Q: Which surface of the target does this minibinder cover?

A: A mostly helical face of a DUF2383 domain-containing protein from Gemmatimonadota, where leucines, a methionine and a tyrosine lie among histidines and charged residues. Every structure and outcome here is a computed prediction, with no laboratory measurement behind it.

Q: The target sequence is: MAPSRSSAAARTDEPSAADQGPLVFSDTLARTAAETCRQHERLSKLMALAVSTNELQAAHAMVDTIDLALAEAVKDFEKKCAKVPVAEAGDVRTTANAMWLAAREYLRRHSIAERASRLITQGDDTLGDLHFEYELEASALLGLKQATNNYQKLRPDTRS

The 64-residue starting binder is: MSRKERKKARLKRMMKKIKKAARVVDDEADSDDDDDDDVDELIKMMYVLANTYFFLLKKLKKLS

In silico complex, binder last:
Amino acid sequence: MAPSRSSAAARTDEPSAADQGPLVFSDTLARTAAETCRQHERLSKLMALAVSTNELQAAHAMVDTIDLALAEAVKDFEKKCAKVPVAEAGDVRTTANAMWLAAREYLRRHSIAERASRLITQGDDTLGDLHFEYELEASALLGLKQATNNYQKLRPDTRS
Amino acid sequence: MSRKERKKARLKRMMKKIKKAARVVDDEADSDDDDDDDVDELIKMMYVLANTYFFLLKKLKKLS
Repeated sequence: MAPSRSSAAARTDEPSAADQGPLVFSDTLARTAAETCRQHERLSKLMALAVSTNELQAAHAMVDTIDLALAEAVKDFEKKCAKVPVAEAGDVRTTANAMWLAAREYLRRHSIAERASRLITQGDDTLGDLHFEYELEASALLGLKQATNNYQKLRPDTRS
Repeated sequence: MSRKERKKARLKRMMKKIKKAARVVDDEADSDDDDDDDVDELIKMMYVLANTYFFLLKKLKKLS
């Protein structure tokens, strides 16, 4: 006796997988977050290698660009995923939310550090707690790296 | 040397010291005896050094 599987009829009434693609938003967030982490690590390695100021500035501009893309991916995830109630969250949804929170925290710390940097640059001196703000931003970036790796273990295609 | 030129020279010396510190931290990160917590701290130090370098570079450009 063939198993009676009626799930095909239920899927006929649903929008396509592309129309219900919360995984598109979490996968995009993961790819963008991983690229953010990679570009920061690349900049740090180039610093250690004592490459030219022009090369360092180009690497820094790449970090600026990916930070903007990360902010957009965070905003999109919030709209399409984080604010949509689900009856039960699975492992992919749970790790995606943790990654989203870590990305928000990194972007918040980045904004605080950038504002502090601009305020101190306007003065004659380099006084202030800028080093402390950079330490908090660095901790947030490592937290984002960890949360992104946890998501990518469940969604390995996002590693490419 | 003018006051502006002395400020530039000081910023350039600080930036040179930061690049030297980055090489030292990078060398320590390559050590085979590190645990994951030690490597994480070295990565954070590298991140802070890079941000400090670009802060000083921005300040140096304002003096030009």

How do they meet?

A: The binder's second helix supplies most of the interface, while its first helix reaches the area around target K45, M47 and A48. Each round is compared with the incumbent, the best design so far.

Q: In the second helix, binder F55 rests against target S117, I120, T121 and L130, and binder K61 grazes target Q57. True or false: F55M/K61L strengthens predicted binding.

A: False; predicted binding gets much weaker. The binder can no longer be placed reliably. Losing the aromatic ring may be responsible, though the two changes cannot be separated.

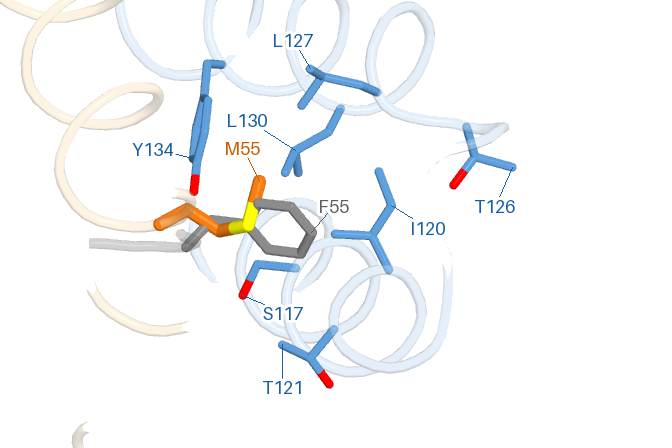
F55M near target S117, I120 and L130, with the old side chain gray, the new one orange and target residues blue. Each close-up shows one of several predicted models, with close polar atoms joined by dashes; only those that persist from model to model count as bonds in the text.

Q: Binder A22, in the first helix, touches target M47 and A48; binder V48, in the second, touches target H131, Y134 and E135. Does A22W/V48N make the modelled binding better?

A: No, it is predicted to bind far worse, with no dependable docked arrangement. Tryptophan may be too bulky here, or polar asparagine may suit valine's site poorly.

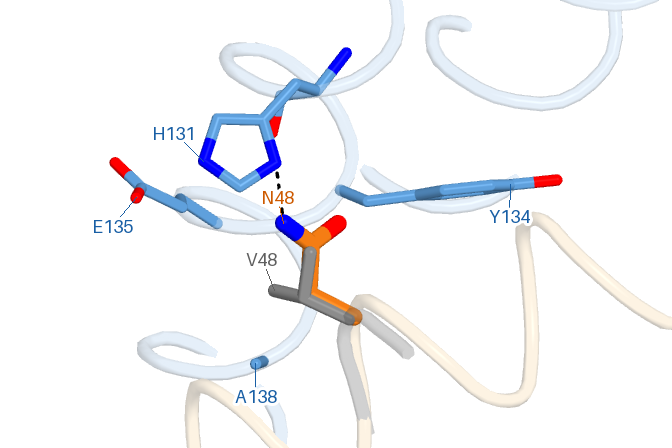
V48N beside target H131, Y134 and E135.

Q: Binder Y47 lies against target H40, E137, A138 and L141, hydrogen-bonding to the glutamate. Say Y47L/V48A trims both it and the neighboring valine. Predicted gain, loss, or no real change?

A: A large predicted loss. Binder L47 loses target E137, binder A48 loses target H131, and binder F54 leaves target L43 and L56. Some contacts form elsewhere, so shrinking both residues may shift how the helix sits.

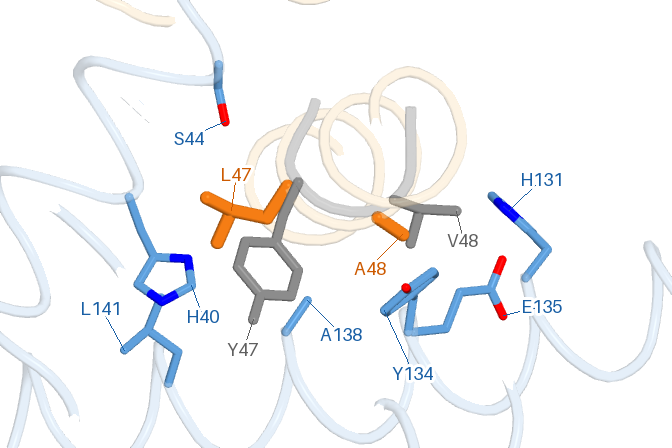
Y47L/V48A near target H40, Y134, E135 and L141.

Q: In the first helix, binder R3 has no lasting contact and D30 only brushes target K45. Does R3K/D30N reduce predicted affinity?

A: No, predicted affinity seems steady, and the starting design remains the incumbent. Both replacements stay peripheral, probably explaining the indifference.

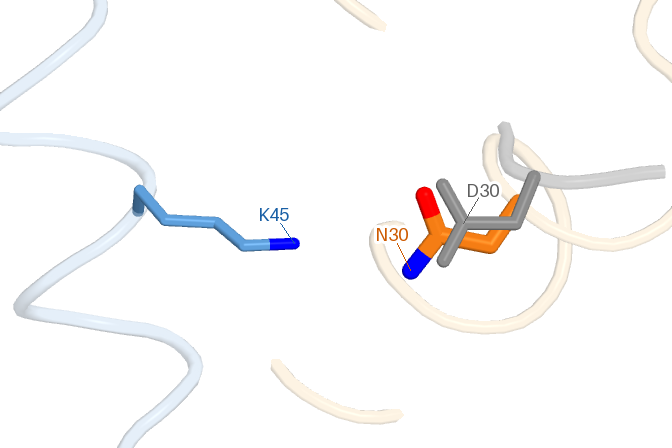
D30N beside target K45.

Q: Binder D26 touches target A48 and forms a salt bridge with target K45, while binder Y47 has its bond to target E137. True or false: D26Y/Y47L strengthens predicted binding.

A: True, predicted binding improves, and both changes enter the incumbent. Binder Y26 lies across target K45, A48 and L49, and binder L47 keeps target H40, A138 and L141. The ring's broader packing may outweigh the lost polar bonds, but neither change is tested alone.

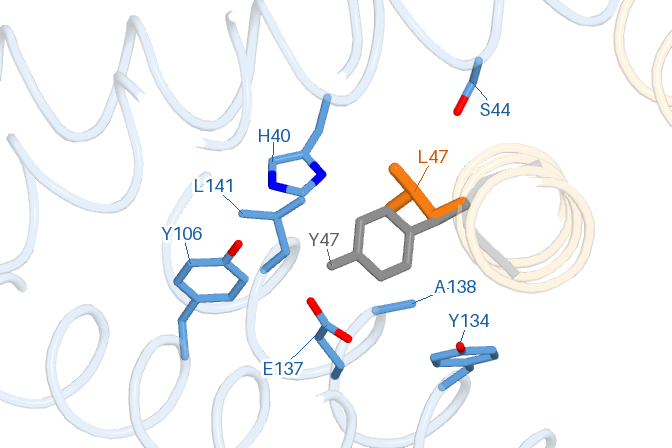
Y47L among target H40, E137, A138 and L141.

Q: Binder I18 now touches target M47, and binder V48 still meets target H131, Y134 and E135. Is I18M/V48L expected to bind better?

A: No, it is expected to bind worse. Binder M18 only skims target M47, and binder L48 loses target E135. Both remain hydrophobic, which suggests a problem of shape.

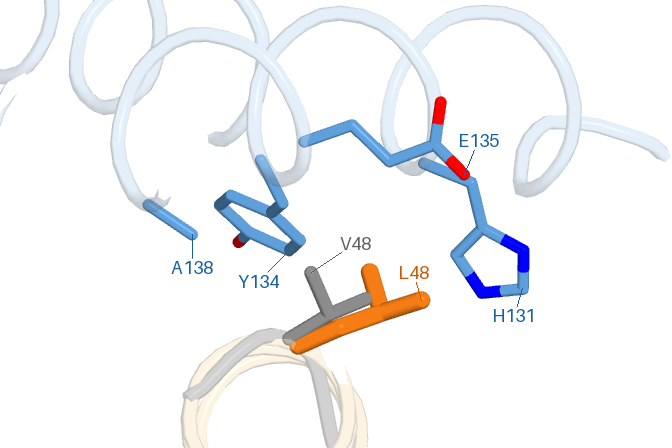
V48L beside target H131, Y134 and E135.

Q: Binder Y53 sits against target M47 and L56, with binder K61 just reaching target Q57. Suppose Y53Q/K61R goes in. Predicted gain, loss, or no real change?

A: A large predicted loss. Binder Q53 keeps target M47 but loses target L56, while binder R61 stays marginal. Removing a ring from that hydrophobic patch is the likelier cause.

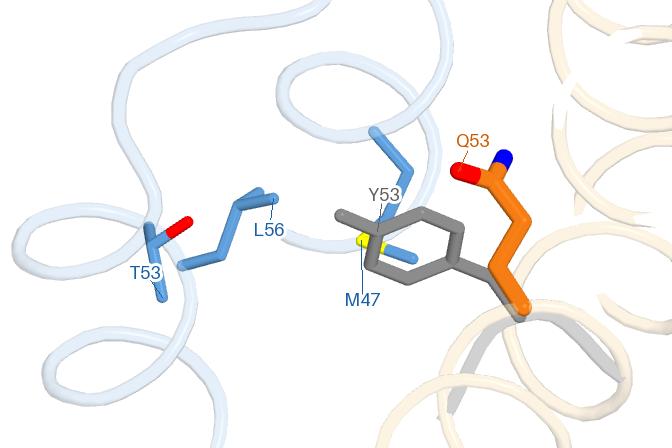
Y53Q near target M47, T53 and L56.

Q: Binder V48 and N51 both touch target Y134, and the asparagine hydrogen-bonds to target E137. Does V48T/N51D reduce predicted affinity?

A: Yes, predicted affinity seems to fall sharply. Binder D51 puts a negative charge beside target E137, plausibly trading a hydrogen bond for repulsion. Binder T48 also loses target E135 and may contribute.

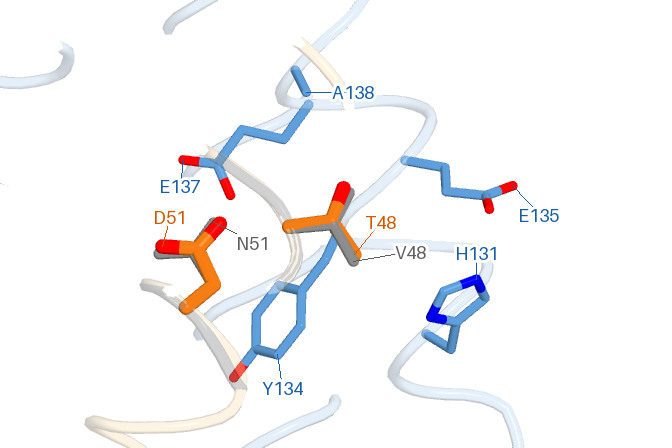
V48T/N51D near target H131, Y134 and E137.

Q: Binder Y26 covers target K45, A48 and L49, while binder I43 grazes target E41 and L142. True or false: Y26W/I43S strengthens predicted binding.

A: False; predicted binding is essentially unchanged, so the incumbent stays. Binder W26 covers target S44, K45 and A48, and binder S43 makes no consistent contact. Either ring seems acceptable at position 26.

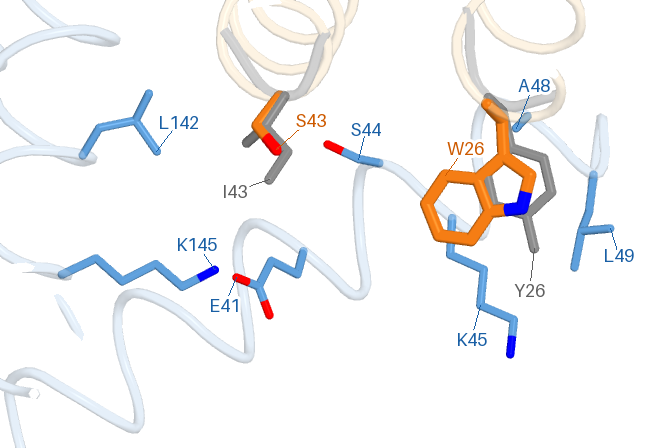
Y26W/I43S near target E41, K45, A48 and L142.

Q: Binder F54 meets target L43, L56 and H60, and binder V48 meets target H131, Y134 and E135. Does V48A/F54M make the modelled binding better?

A: Yes, modelled binding goes up, making this the incumbent. Binder M54 keeps the same partners, binder A48 keeps target Y134 and E135, and binder I43 and L47 gain target E41. Flexible methionine and small alanine may let the helix settle differently. Y47L/V48A fared badly in the starting design, so that pair's effect apparently depends on its surroundings.

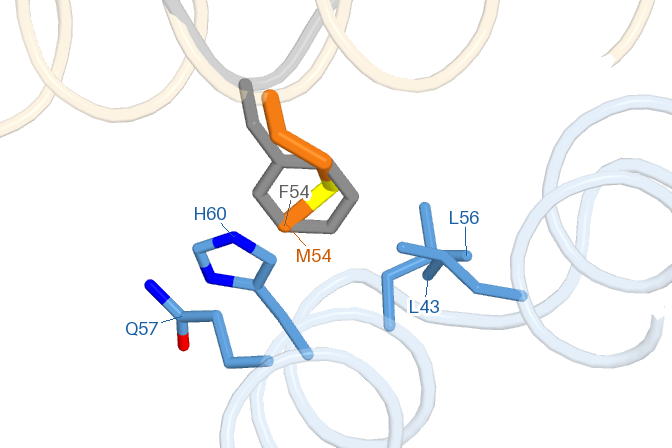
F54M among target L43, L56, Q57 and H60.

Q: Binder A22 touches target M47 and A48, and binder L49 touches target H131. Say A22G/L49Y is introduced. Predicted gain, loss, or no real change?

A: A large predicted loss. Binder Y49 adds target M47, but binder G22 disengages and binder Y26 loses target K45 and L49. Glycine may loosen the first helix, or the larger tyrosine may displace it.

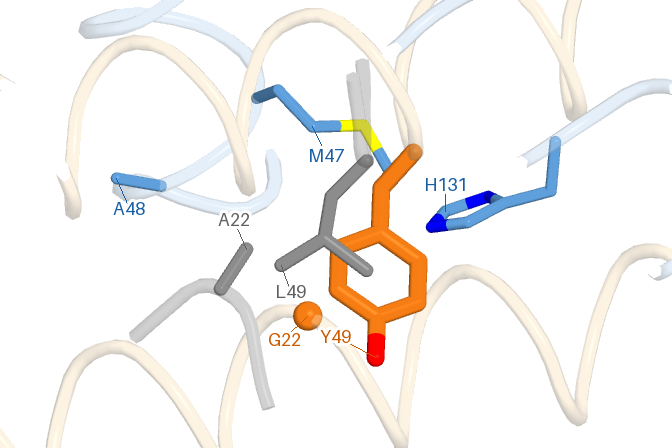
A22G/L49Y near target M47, A48 and H131.

Q: Binder F55 nestles among target S117, I120, L127 and L130, and binder L57 touches target T53. Does F55I/L57H reduce predicted affinity?

A: Yes, predicted affinity seems to drop steeply. Binder I55 gains target Y134 but loses target I120 and L127, while binder H57 hydrogen-bonds to target Q57. Branched isoleucine may be a poor substitute for a flat ring, though histidine could share the blame.

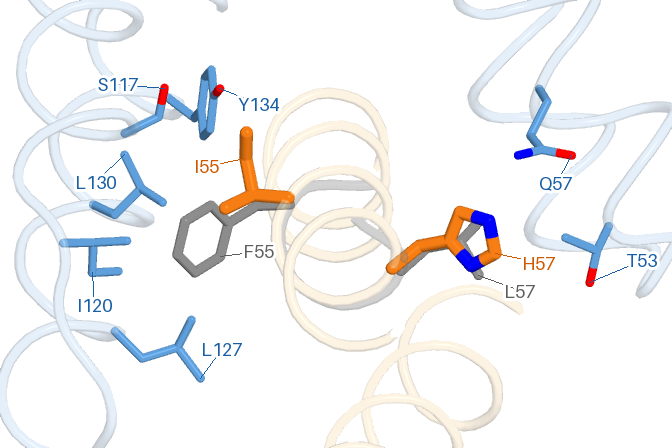
F55I/L57H near target Q57, I120, L127 and L130.

Q: Binder L49 contacts target H131, and binder Y53 contacts target M47 and L56. True or false: L49N/Y53L strengthens predicted binding.

A: False; predicted binding gets far weaker, and no trustworthy placement emerges. Both changes remove nonpolar surface, a possible cause, but there are no reliable contacts to confirm it.

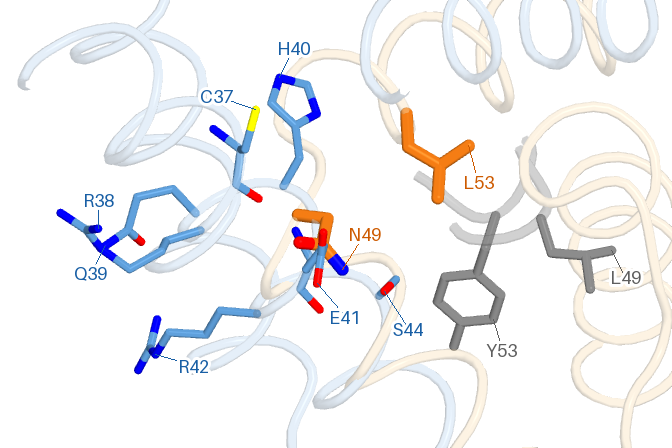
L49N/Y53L overlaid on the earlier design's pose, with target H40, E41 and S44 drawn.

Q: Binder R10 brushes target D124, and binder N51 leans on target Y134. Is R10M/N51S expected to bind better?

A: No, expected binding stays about the same, and neither change is kept. Binder M10 has no stable partner, while binder S51 retains target Y134. A small neutral residue apparently suffices there.

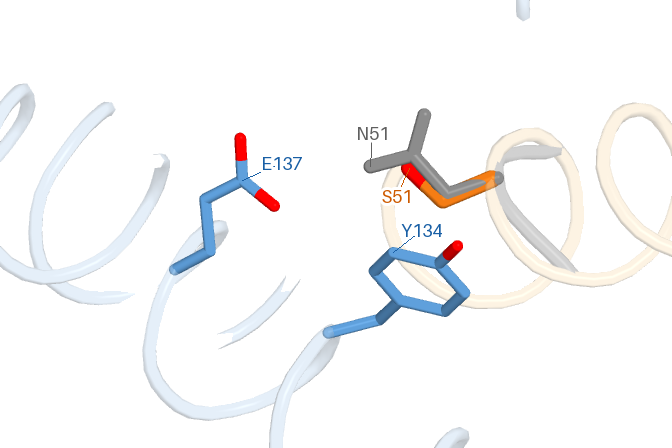
N51S beside target Y134 and E137.

Q: Binder K44 runs along target A138, S139 and L142, and binder F55 occupies the patch around target L130. Suppose K44R/F55H goes in. Predicted gain, loss, or no real change?

A: No real change is predicted, so the incumbent holds. Arginine keeps lysine's partners. Binder H55 loses target I120 and L127 but hydrogen-bonds to target S117, which, together with its flat ring, may compensate.

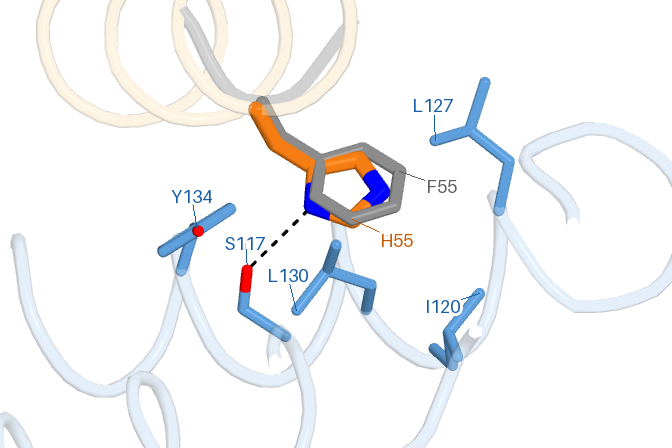
F55H among target S117, I120, L127 and L130.

Q: Binder A50 touches target S44, and binder K44 lies by target A138, S139 and L142. Does K44V/A50V reduce predicted affinity?

A: No, predicted affinity seems level, and the incumbent stays. Binder V44 meets target E135, A138 and L142, suggesting the charge is dispensable. Binder V50 adds target L43 and M47, perhaps offset by contacts lost at binder A22 and Y26.

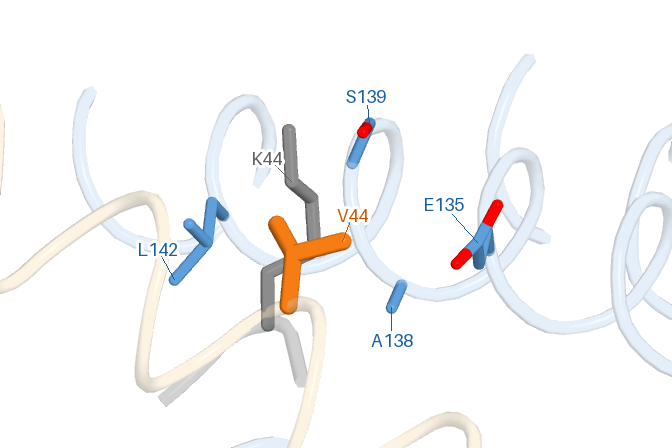
K44V near target E135, A138 and L142.

Q: Take the same lysine, along with binder F55 against target S117, I120, L127 and L130. True or false: K44Y/F55Y strengthens predicted binding.

A: False; predicted binding gets weaker. Binder Y44 adds a hydrogen bond to the backbone of target E135, but binder Y55 loses target I120. The added hydroxyl at 55 may fit poorly, though either tyrosine could be responsible.

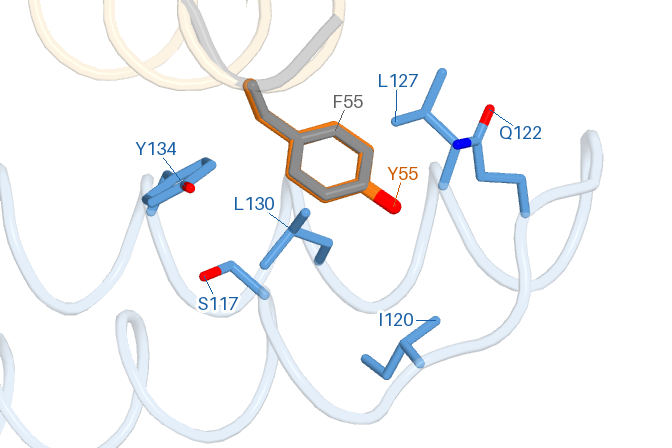
F55Y among target S117, I120, L127 and L130.

Q: Binder K19 skims target M47, and binder L56 rests on target L127. Does K19W/L56W make the modelled binding better?

A: No, it is predicted to bind far worse, and its position on the target becomes uncertain. The bulky rings may crowd the interface, but no contacts are available to show it.

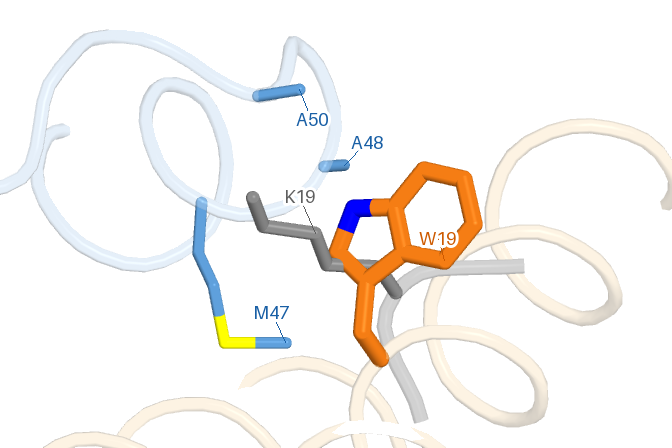
K19W near target M47, A48 and A50.

Q: Which design comes out best overall?

A: The one carrying D26Y/Y47L/V48A/F54M, predicted to bind far better than the start, with a confidently modelled interface. Its sequence is: MSRKERKKARLKRMMKKIKKAARVVYDEADSDDDDDDDVDELIKMMLALANTYMFLLKKLKKLS

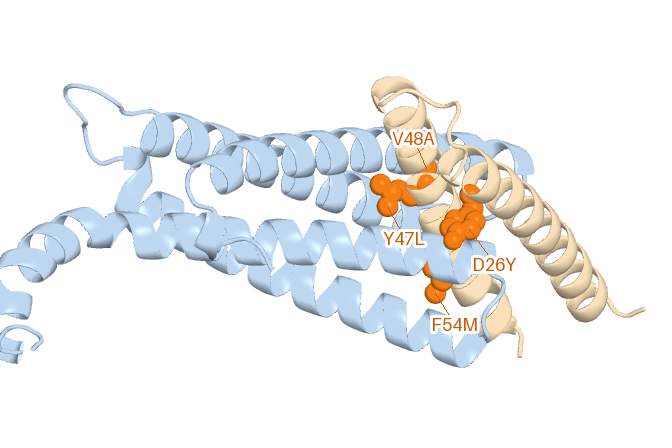
The final complex, with the target pale blue, the binder pale orange and the D26Y/Y47L/V48A/F54M side chains as orange spheres.

Q: What does this target want from a binder?

A: The predictions favor a largely hydrophobic second helix supported by the first, although paired changes make each preference an inference. Binder Y53 covers target M47 and L56, and methionine at 54 suits target L43, L56 and H60. At binder 55, facing target S117 and L130, phenylalanine serves and histidine is tolerated. The first helix does well with alanine at 22 and an aromatic ring at 26, over target K45 and A48. Alongside binder Y26 and M54, leucine at 47 and alanine at 48 suit the stretch from target Y134 to L141. Binder 51 accepts asparagine or serine, and 44 accepts lysine, arginine or valine.

On the binder, the predictions disfavor a negative charge beside target E137, losing the ring at 53 or 55, and glycine or tryptophan at 22. Designs replacing binder leucines 49, 56 or 57 also fare badly, so those are safest kept.